The target is the phage tail assembly chaperone protein (E, or 41 or 14) from Roseomonas.

Target sequence: MHDDDAILDVDVIEEIPPKRINFPAIEFAGKKYDRLVLRSPTAQALDEAEAKSVQSTSIAGAVHLIHRVSGLPLGVCLQLDPRVLHLAGAYFERFTPPAPKAGGDA

Starting binder sequence: SEEEEPSEISIEKFMEMLINVMKIYKEIQRERKGGKPSKELVRRLLRLVRKLSIRIRRAEPFMSPEYREYVEEYLEVLEELAEWGEKVLKELS

Co-folded model of the target and the binder:
């Protein structure tokens, strides 16, 4: 086809494995939950979480993102320990686009 | 207006109220584990759930379709809590 493959700076997106977070059992609607598994969020899920964070605390955004990504019921996500929210946040930061490159390694 | 405008119900305020509801729910569950929960605490839960549900329903006509769909998941949580709370209150009668 065309030979615009003269791309000299190529970024490769590597797979990030799922993360499991364990926590003391949380009960909601007659069921107990003691863990969640986070997987790669979609851009839509990230955008939705950001919109919620802009108008309130980061808790609203984190709760939403965890619910969408893990499938953990929302009533359980609303009861998560703030430390679980922080661990989840650290995982999600790995999917934040890298800072724009200004001529190489930053 | 002397109250928050329905078209501008704050996600922040909504989430704060919802988190408070969940804190009360957790306290009731803690009391149930140790014996039986306070009727007053269960009634407080129900009042907050109902108040929040009404605020959401009044605000729904002013929400975007995307936001409305999102909020409906929270309404489901509130409905489950209301049903649960009423059941618990009957058990305490």
């Amino acid at each position: 086809m065309h030979d615009d493959d003269a791309i000299l700076d190529v970024d490769v997106i590597e797979e990030i494995p799922p993360k499991r977070i364990n926590f003391p059992a949380i009960e909601f609607a007659g069921k107990k939950y003691d863990r969640l598994v986070l997987r790669s969020p979609t851009a839509q899920a990230l955008d939705e979480a950001e919109a919620k964070s802009v108008q309130s605390t980061s808790i609203a955004g984190a709760v939403h993102l965890i619910h969408r990504v893990s499938g953990l019921p929302l009533g359980v996500c609303l009861q998560l320990d703030p430390r679980v929210l922080h661990l989840a946040g650290a995982y999600f930061e790995r999917f934040t686009p890298p800072a724009p490159k200004a001529g190489g390694d930053a | 207006s002397e109250e928050e405008e329905p078209s501008e119900i704050s996600i922040e305020k909504f989430m704060e109220m919802l988190i408070n509801v969940m804190k009360i729910y957790k306290e009731i569950q803690r009391e149930r584990k140790g014996g039986k929960p306070s009727k007053e605490l269960v009634r407080r839960l129900l009042r907050l759930v109902r108040k929040l549900s009404i605020r959401i329903r009044r605000a729904e006509p002013f929400m975007s379709p995307e936001y409305r769909e999102y909020v409906e998941e929270y309404l489901e949580v509130l409905e489950e809590l209301a049903e649960w709370g009423e059941k618990v209150l009957k058990e305490l009668s």

Nothing here is measured in a lab: every structure and outcome is a computed prediction.

E73I+Y74V is likely a setback relative to the template, the best design so far, which remains the starting binder. Binder Glu73 grazes target His67 and Leu74, while binder Tyr74 rests against that leucine. The mutant cannot be placed confidently on the target. Valine may be too short to cover the leucine, but either mutation could be responsible.

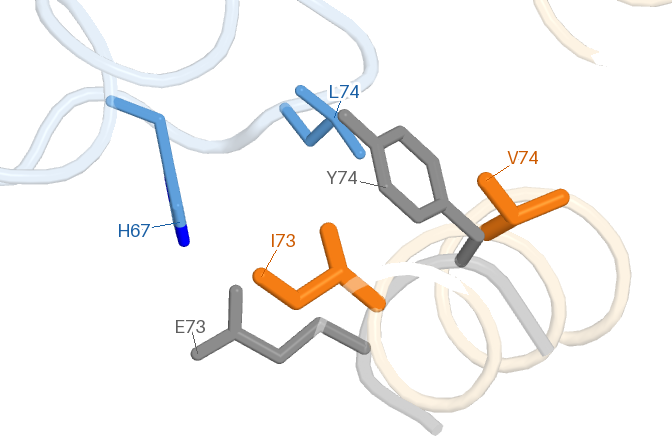
E73I+Y74V beside target His67 and Leu74, with old side chains gray, new ones orange and target residues blue. These views use one predicted model apiece and draw its polar contacts as dashes; some don't hold up in repeat predictions, and the text doesn't count them.

I'd call Y25S neutral for predicted binding, so the template stays. Tyr25, on binder helix 1, lies against target Phe28, whereas serine finds no stable contact. The binder shifts, and its Met15 leaves target Ala60. The contacts do not explain why these losses are tolerated.

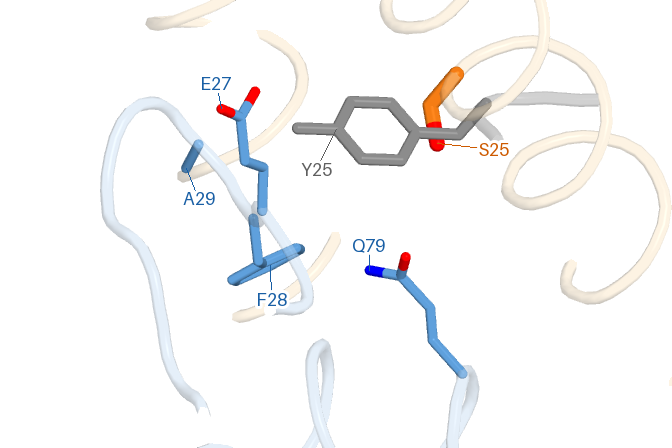
Y25S near target Glu27, Phe28, Ala29 and Gln79.

For the Y70R+V77I mutant, predicted affinity declines. On binder helix 3, Tyr70 leans on target Lys52, and Val77 fits against target Phe28, Leu74 and Gly75. No reliable pose emerges afterward. Arginine might repel the lysine, or isoleucine might crowd a snug site.

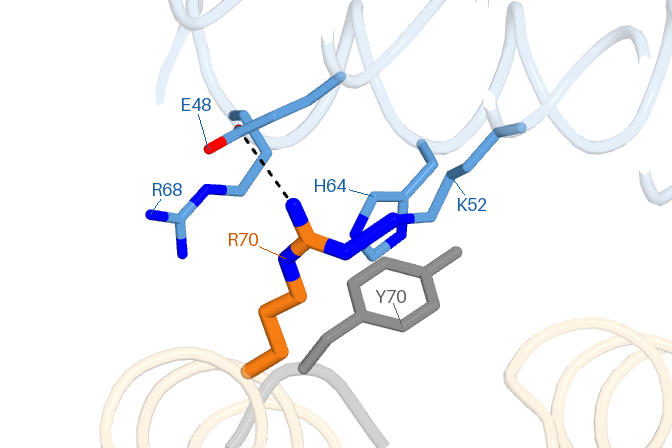
Y70R among target Glu48, Lys52, His64 and Arg68.

With M15S+Y70S, the modelled complex stays about as stable as before, and the template is unchanged. Binder position 15 trades packing on target Ala60 for a faint touch on Ser56, while binder Ser70 only brushes target Lys52. Neither large side chain seems essential in this template.

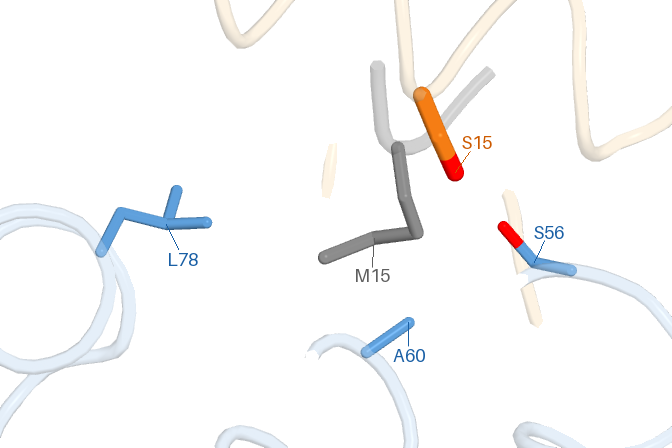
M15S near target Ser56, Ala60 and Leu78.

Carrying Y70M+E73R, the binder is expected to attach about as firmly, and neither mutation is kept. Methionine takes over the tyrosine's packing on target Lys52. Arginine, like the glutamate before it, only skims target His67 and Leu74, which may be why the charge reversal is tolerated.

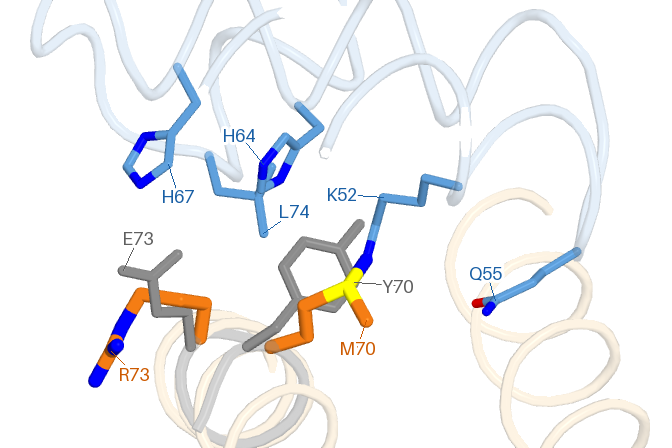
Y70M+E73R beside target Lys52, His64, His67 and Leu74.

Set against the template, L18A+M22L is predicted to underperform by a wide margin. Binder Leu18 covers target Leu78, and binder Met22 spans target Phe28, Gly75 and Gln79. The mutant has no dependable placement. Alanine removes nonpolar bulk, and branched leucine may fit poorly where flexible methionine lies, but their effects cannot be separated.

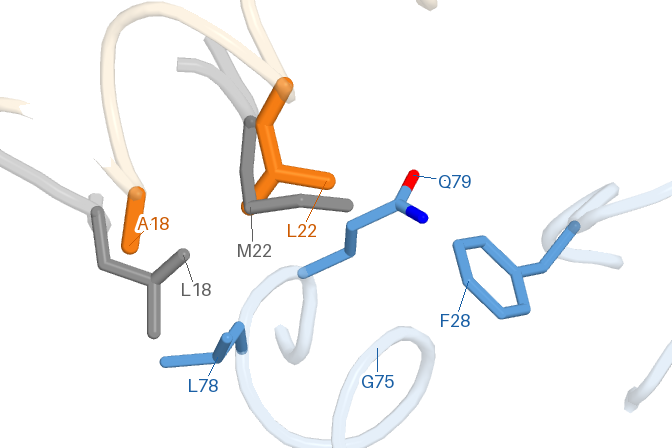
L18A+M22L facing target Phe28, Gly75, Leu78 and Gln79.

L81H is likely a major setback. Binder Leu81 sits against target Phe28, and with histidine there the binding arrangement becomes uncertain. Because this mutation comes alone, the loss traces to one position, plausibly because a polar ring suits this greasy spot poorly.

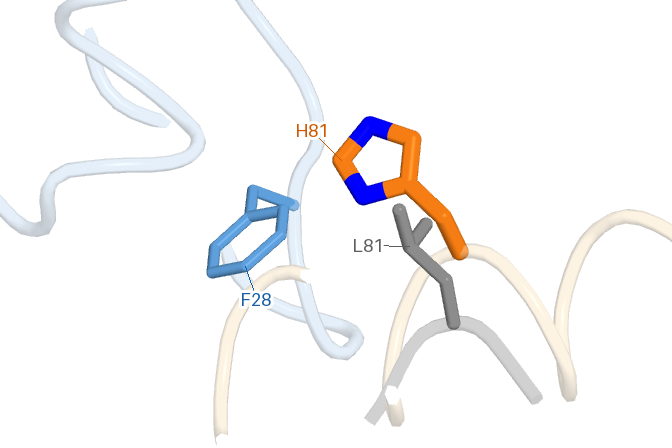
L81H next to target Phe28.

I'd call Y25W+E66D a loser for predicted binding. In the template, Tyr25 meets target Phe28, while binder Glu66 has no lasting target contact. The mutant yields no trustworthy pose. Tryptophan may be too bulky, although aspartate could also weaken binder helix 3, since it favors helices less than glutamate does.

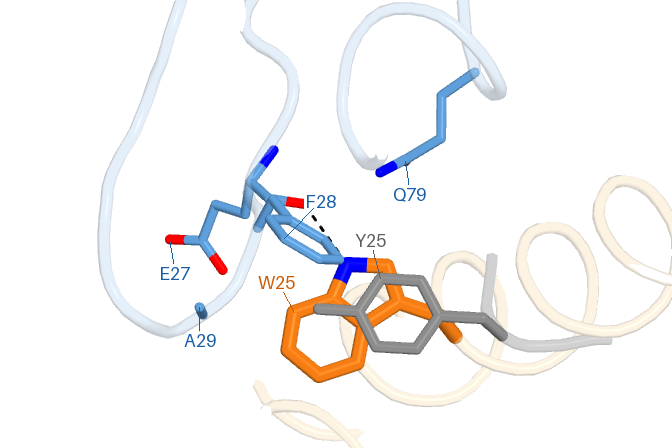
Y25W near target Glu27, Phe28, Ala29 and Gln79.

For the L18M+I19M mutant, predicted affinity improves greatly, and it becomes the template. Binder position 18 goes from packing on target Leu78 to grazing it. Binder Ile19 lightly touches target Ile59 and Leu78, and its replacement brushes only the latter. These contacts do not explain the gain, though flexible methionines might help helix 1 settle against nonpolar surface.

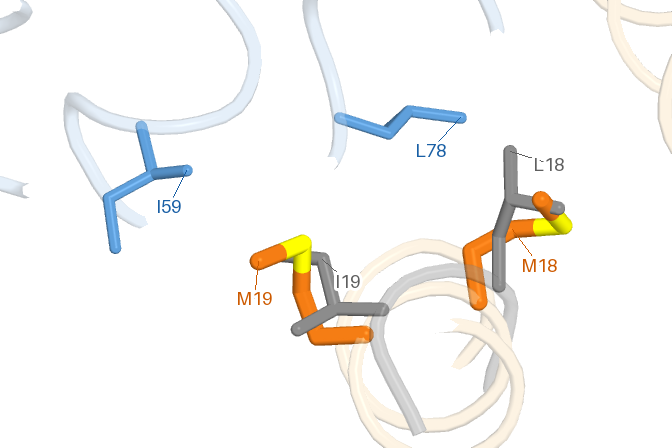
L18M+I19M beside target Ile59 and Leu78.

Owing to I11T+E80F, the modelled complex strengthens, and both mutations join the template. Binder Thr11 keeps the isoleucine's contact with target Ser56. Binder Phe80 covers target Phe28, as glutamate does, and also reaches Ala29. An aromatic ring plausibly suits that nonpolar patch better than a charge, though neither mutation is tested alone. Elsewhere, binder Met18 gains packing on target Leu78, and binder Met22 on target Gly75. Meanwhile, binder Leu81 leaves target Phe28, and binder Tyr25 loses both its packing on target Gln79 and its hydrogen bond to the backbone of target Glu27.

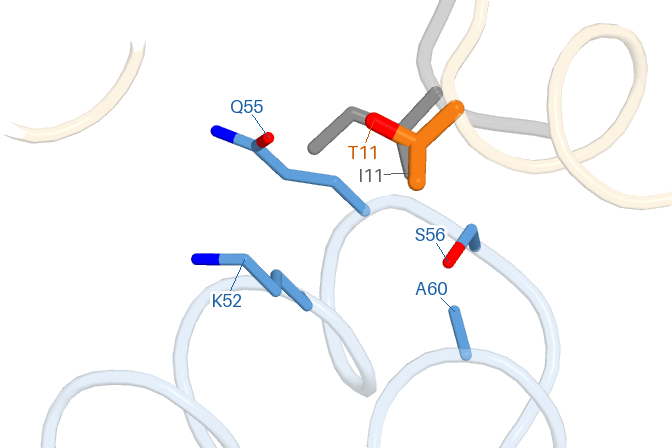
I11T near target Lys52, Gln55, Ser56 and Ala60.

Carrying K26P+F80V, the binder is expected to attach less firmly. Binder position 26 still skims target Gln79, valine still meets target Phe28 and Ala29, and binder Leu81 even regains target Phe28. With no contact lost, the cost may lie in proline disturbing helix 1 or in valine covering less surface.

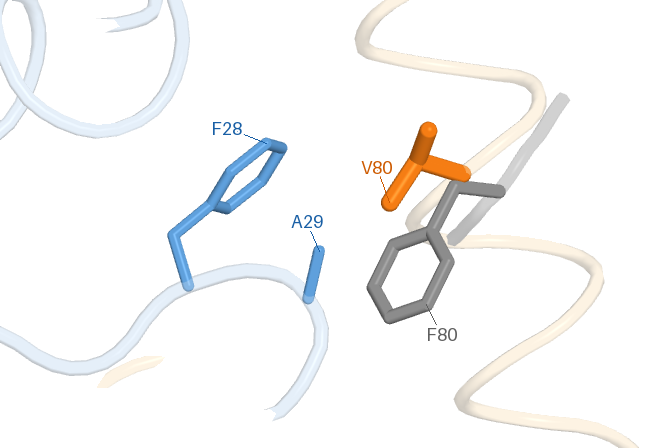
F80V against target Phe28 and Ala29.

Set against the template, Y67F is predicted to roughly match it and is not kept. Without the hydroxyl, binder position 67 loosens its contact with target Lys52, and binder Glu73 stops packing on target His67. Neither loss appears to matter much.

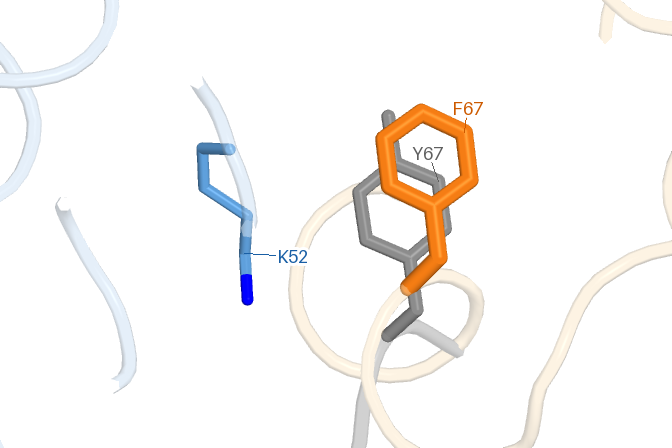
Y67F next to target Lys52.

Y25L+Y70E is likely a severe setback. In the current template, Tyr25 hydrogen-bonds to target Glu27 and lies on target Phe28, while binder Tyr70 rests on target Lys52 and His64. The mutant cannot be positioned with confidence. Leucine's side chain cannot make that hydrogen bond, and glutamate puts a charge where a ring packs, so either may hurt.

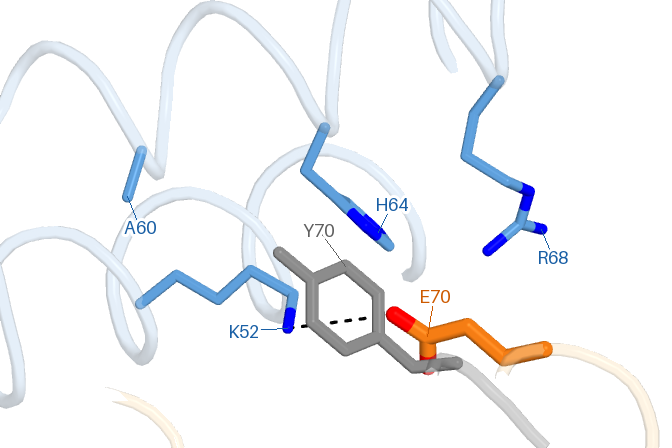
Y70E among target Lys52, Ala60, His64 and Arg68.

I'd call E12L+E73H a heavy loser for predicted binding. Binder Glu12 lies along target Ser56 and Thr57, whereas leucine only grazes target Gln55 and Ser56. Binder His73 stays against target His67 but lacks the glutamate's hydrogen bond, and binder Tyr67 loses target Lys52. Poorer pairing with these polar residues may account for the drop.

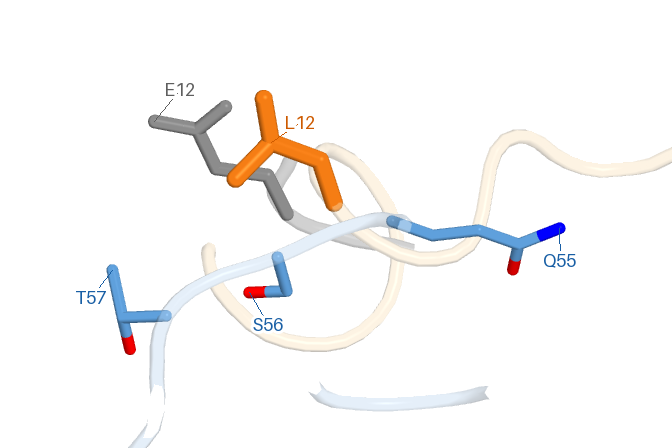
E12L beside target Gln55, Ser56 and Thr57.

For the E73D+Y74F mutant, predicted affinity declines. Binder Phe74 preserves the tyrosine's packing on target Leu74 and Leu78. Binder Asp73, however, gives up the hydrogen bond and packing with target His67 and meets target Leu74 instead. The shorter acid is the more obvious suspect, but the missing tyrosine hydroxyl could also contribute.

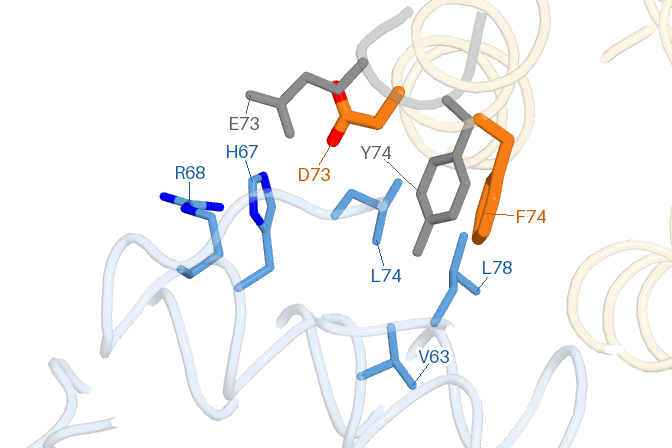
E73D+Y74F near target His67, Arg68, Leu74 and Leu78.

With Y70I+E73W, the modelled complex holds together about as before, so the template stays. Isoleucine retains the tyrosine's contacts with target Lys52 and His64. Tryptophan loses the hydrogen bond to target His67 but spreads across target His64, His67 and Arg68. A neutral pair like this can reflect either harmless mutations or opposing effects.

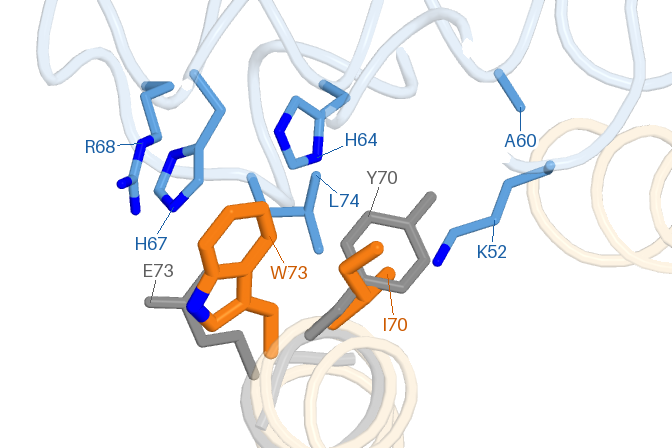
Y70I+E73W facing target Lys52, His64, His67 and Arg68.

Carrying M19N+Q29F, the binder is expected to attach far less firmly. In this template Met19 rests on target Ile59, while asparagine makes no consistent contact. Binder Gln29 hydrogen-bonds to target Glu27, which phenylalanine can only lean on. Both look like mismatches: a polar group facing a greasy one, and a greasy ring facing an acid.

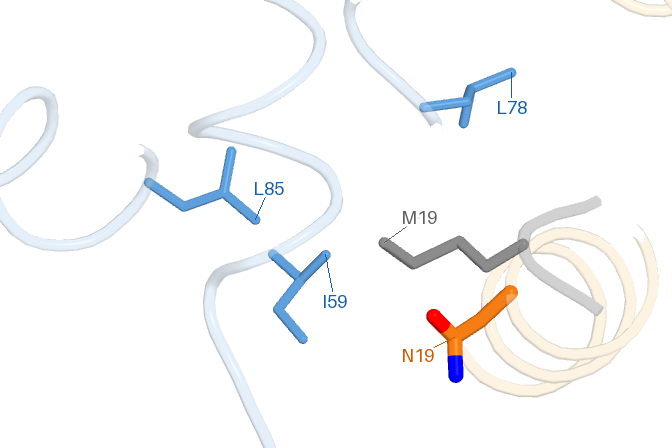
M19N near target Ile59, Leu78 and Leu85.

Set against the template, M15K+K26L is predicted to fall far short. Binder Met15 nestles against target Ala60 and Val63, while binder Lys26 hardly reaches target Gln79. No convincing pose is found for the mutant. Burying lysine's charge on a nonpolar patch is a plausible cause, although the pair does not isolate it.

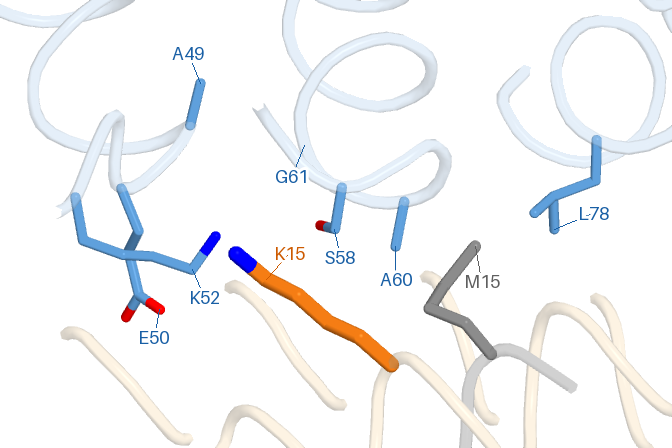
M15K among target Lys52, Ser58, Ala60, Gly61 and Leu78.

Y70I is likely an improvement, and it becomes the template. Isoleucine keeps the tyrosine's packing on target Lys52 and His64 and adds target Glu48, perhaps because its compact shape fits against the carbon portions of these side chains. Since Y70I+E73W is neutral on the same template, E73W appears to cancel this benefit.

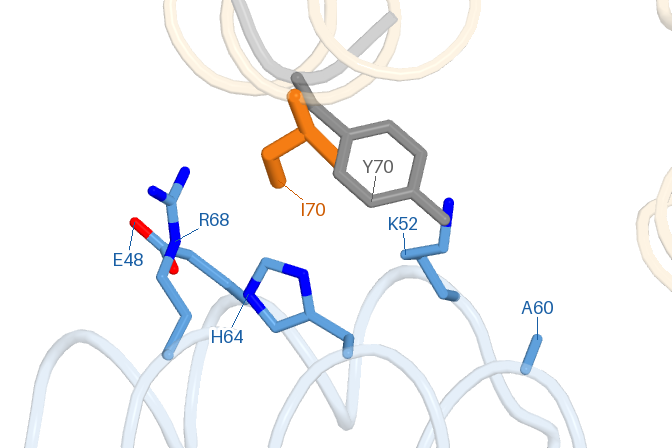
Y70I among target Glu48, Lys52, Ala60, His64 and Arg68.

The best design overall carries I11T+L18M+I19M+Y70I+E80F. It is predicted to bind far better than the starting binder, with a confidently modelled interface.

Final binder sequence: SEEEEPSEISTEKFMEMMMNVMKIYKEIQRERKGGKPSKELVRRLLRLVRKLSIRIRRAEPFMSPEYREIVEEYLEVLEFLAEWGEKVLKELS

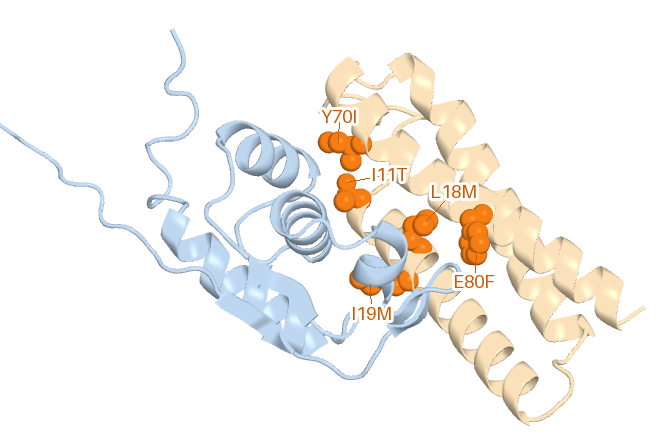
The final complex, with the target pale blue, the binder pale orange and side chains that differ from the start as orange spheres.

The predictions favor a binder that lays nonpolar side chains from helices 1 and 3 across the target. On helix 1, that means flexible methionines at positions 15, 18, 19 and 22, covering target Ile59, Ala60, Val63, Leu78 and Phe28. On helix 3, it means compact Ile70 against target Glu48, Lys52 and His64, an aromatic ring at 74 over target Leu74 and Leu78, and small Val77 and aromatic Phe80 around target Phe28.

Around this core, the favored design keeps polar partners. Binder Tyr25 and Gln29 hydrogen-bond to target Glu27, and the tyrosine also bonds to the backbone of target Ala29. Binder Glu73 has the reach to hydrogen-bond to target His67 and form a salt bridge with target Arg68.

The clearest thing to avoid in the binder is histidine in place of Leu81. With less certainty, because the evidence comes from paired mutations, the predictions also disfavor lysine at 15, charges at 70, alanine at 18, asparagine at 19, proline within helix 1, and changes that disrupt the contacts of binder Glu12, Gln29 or Glu73.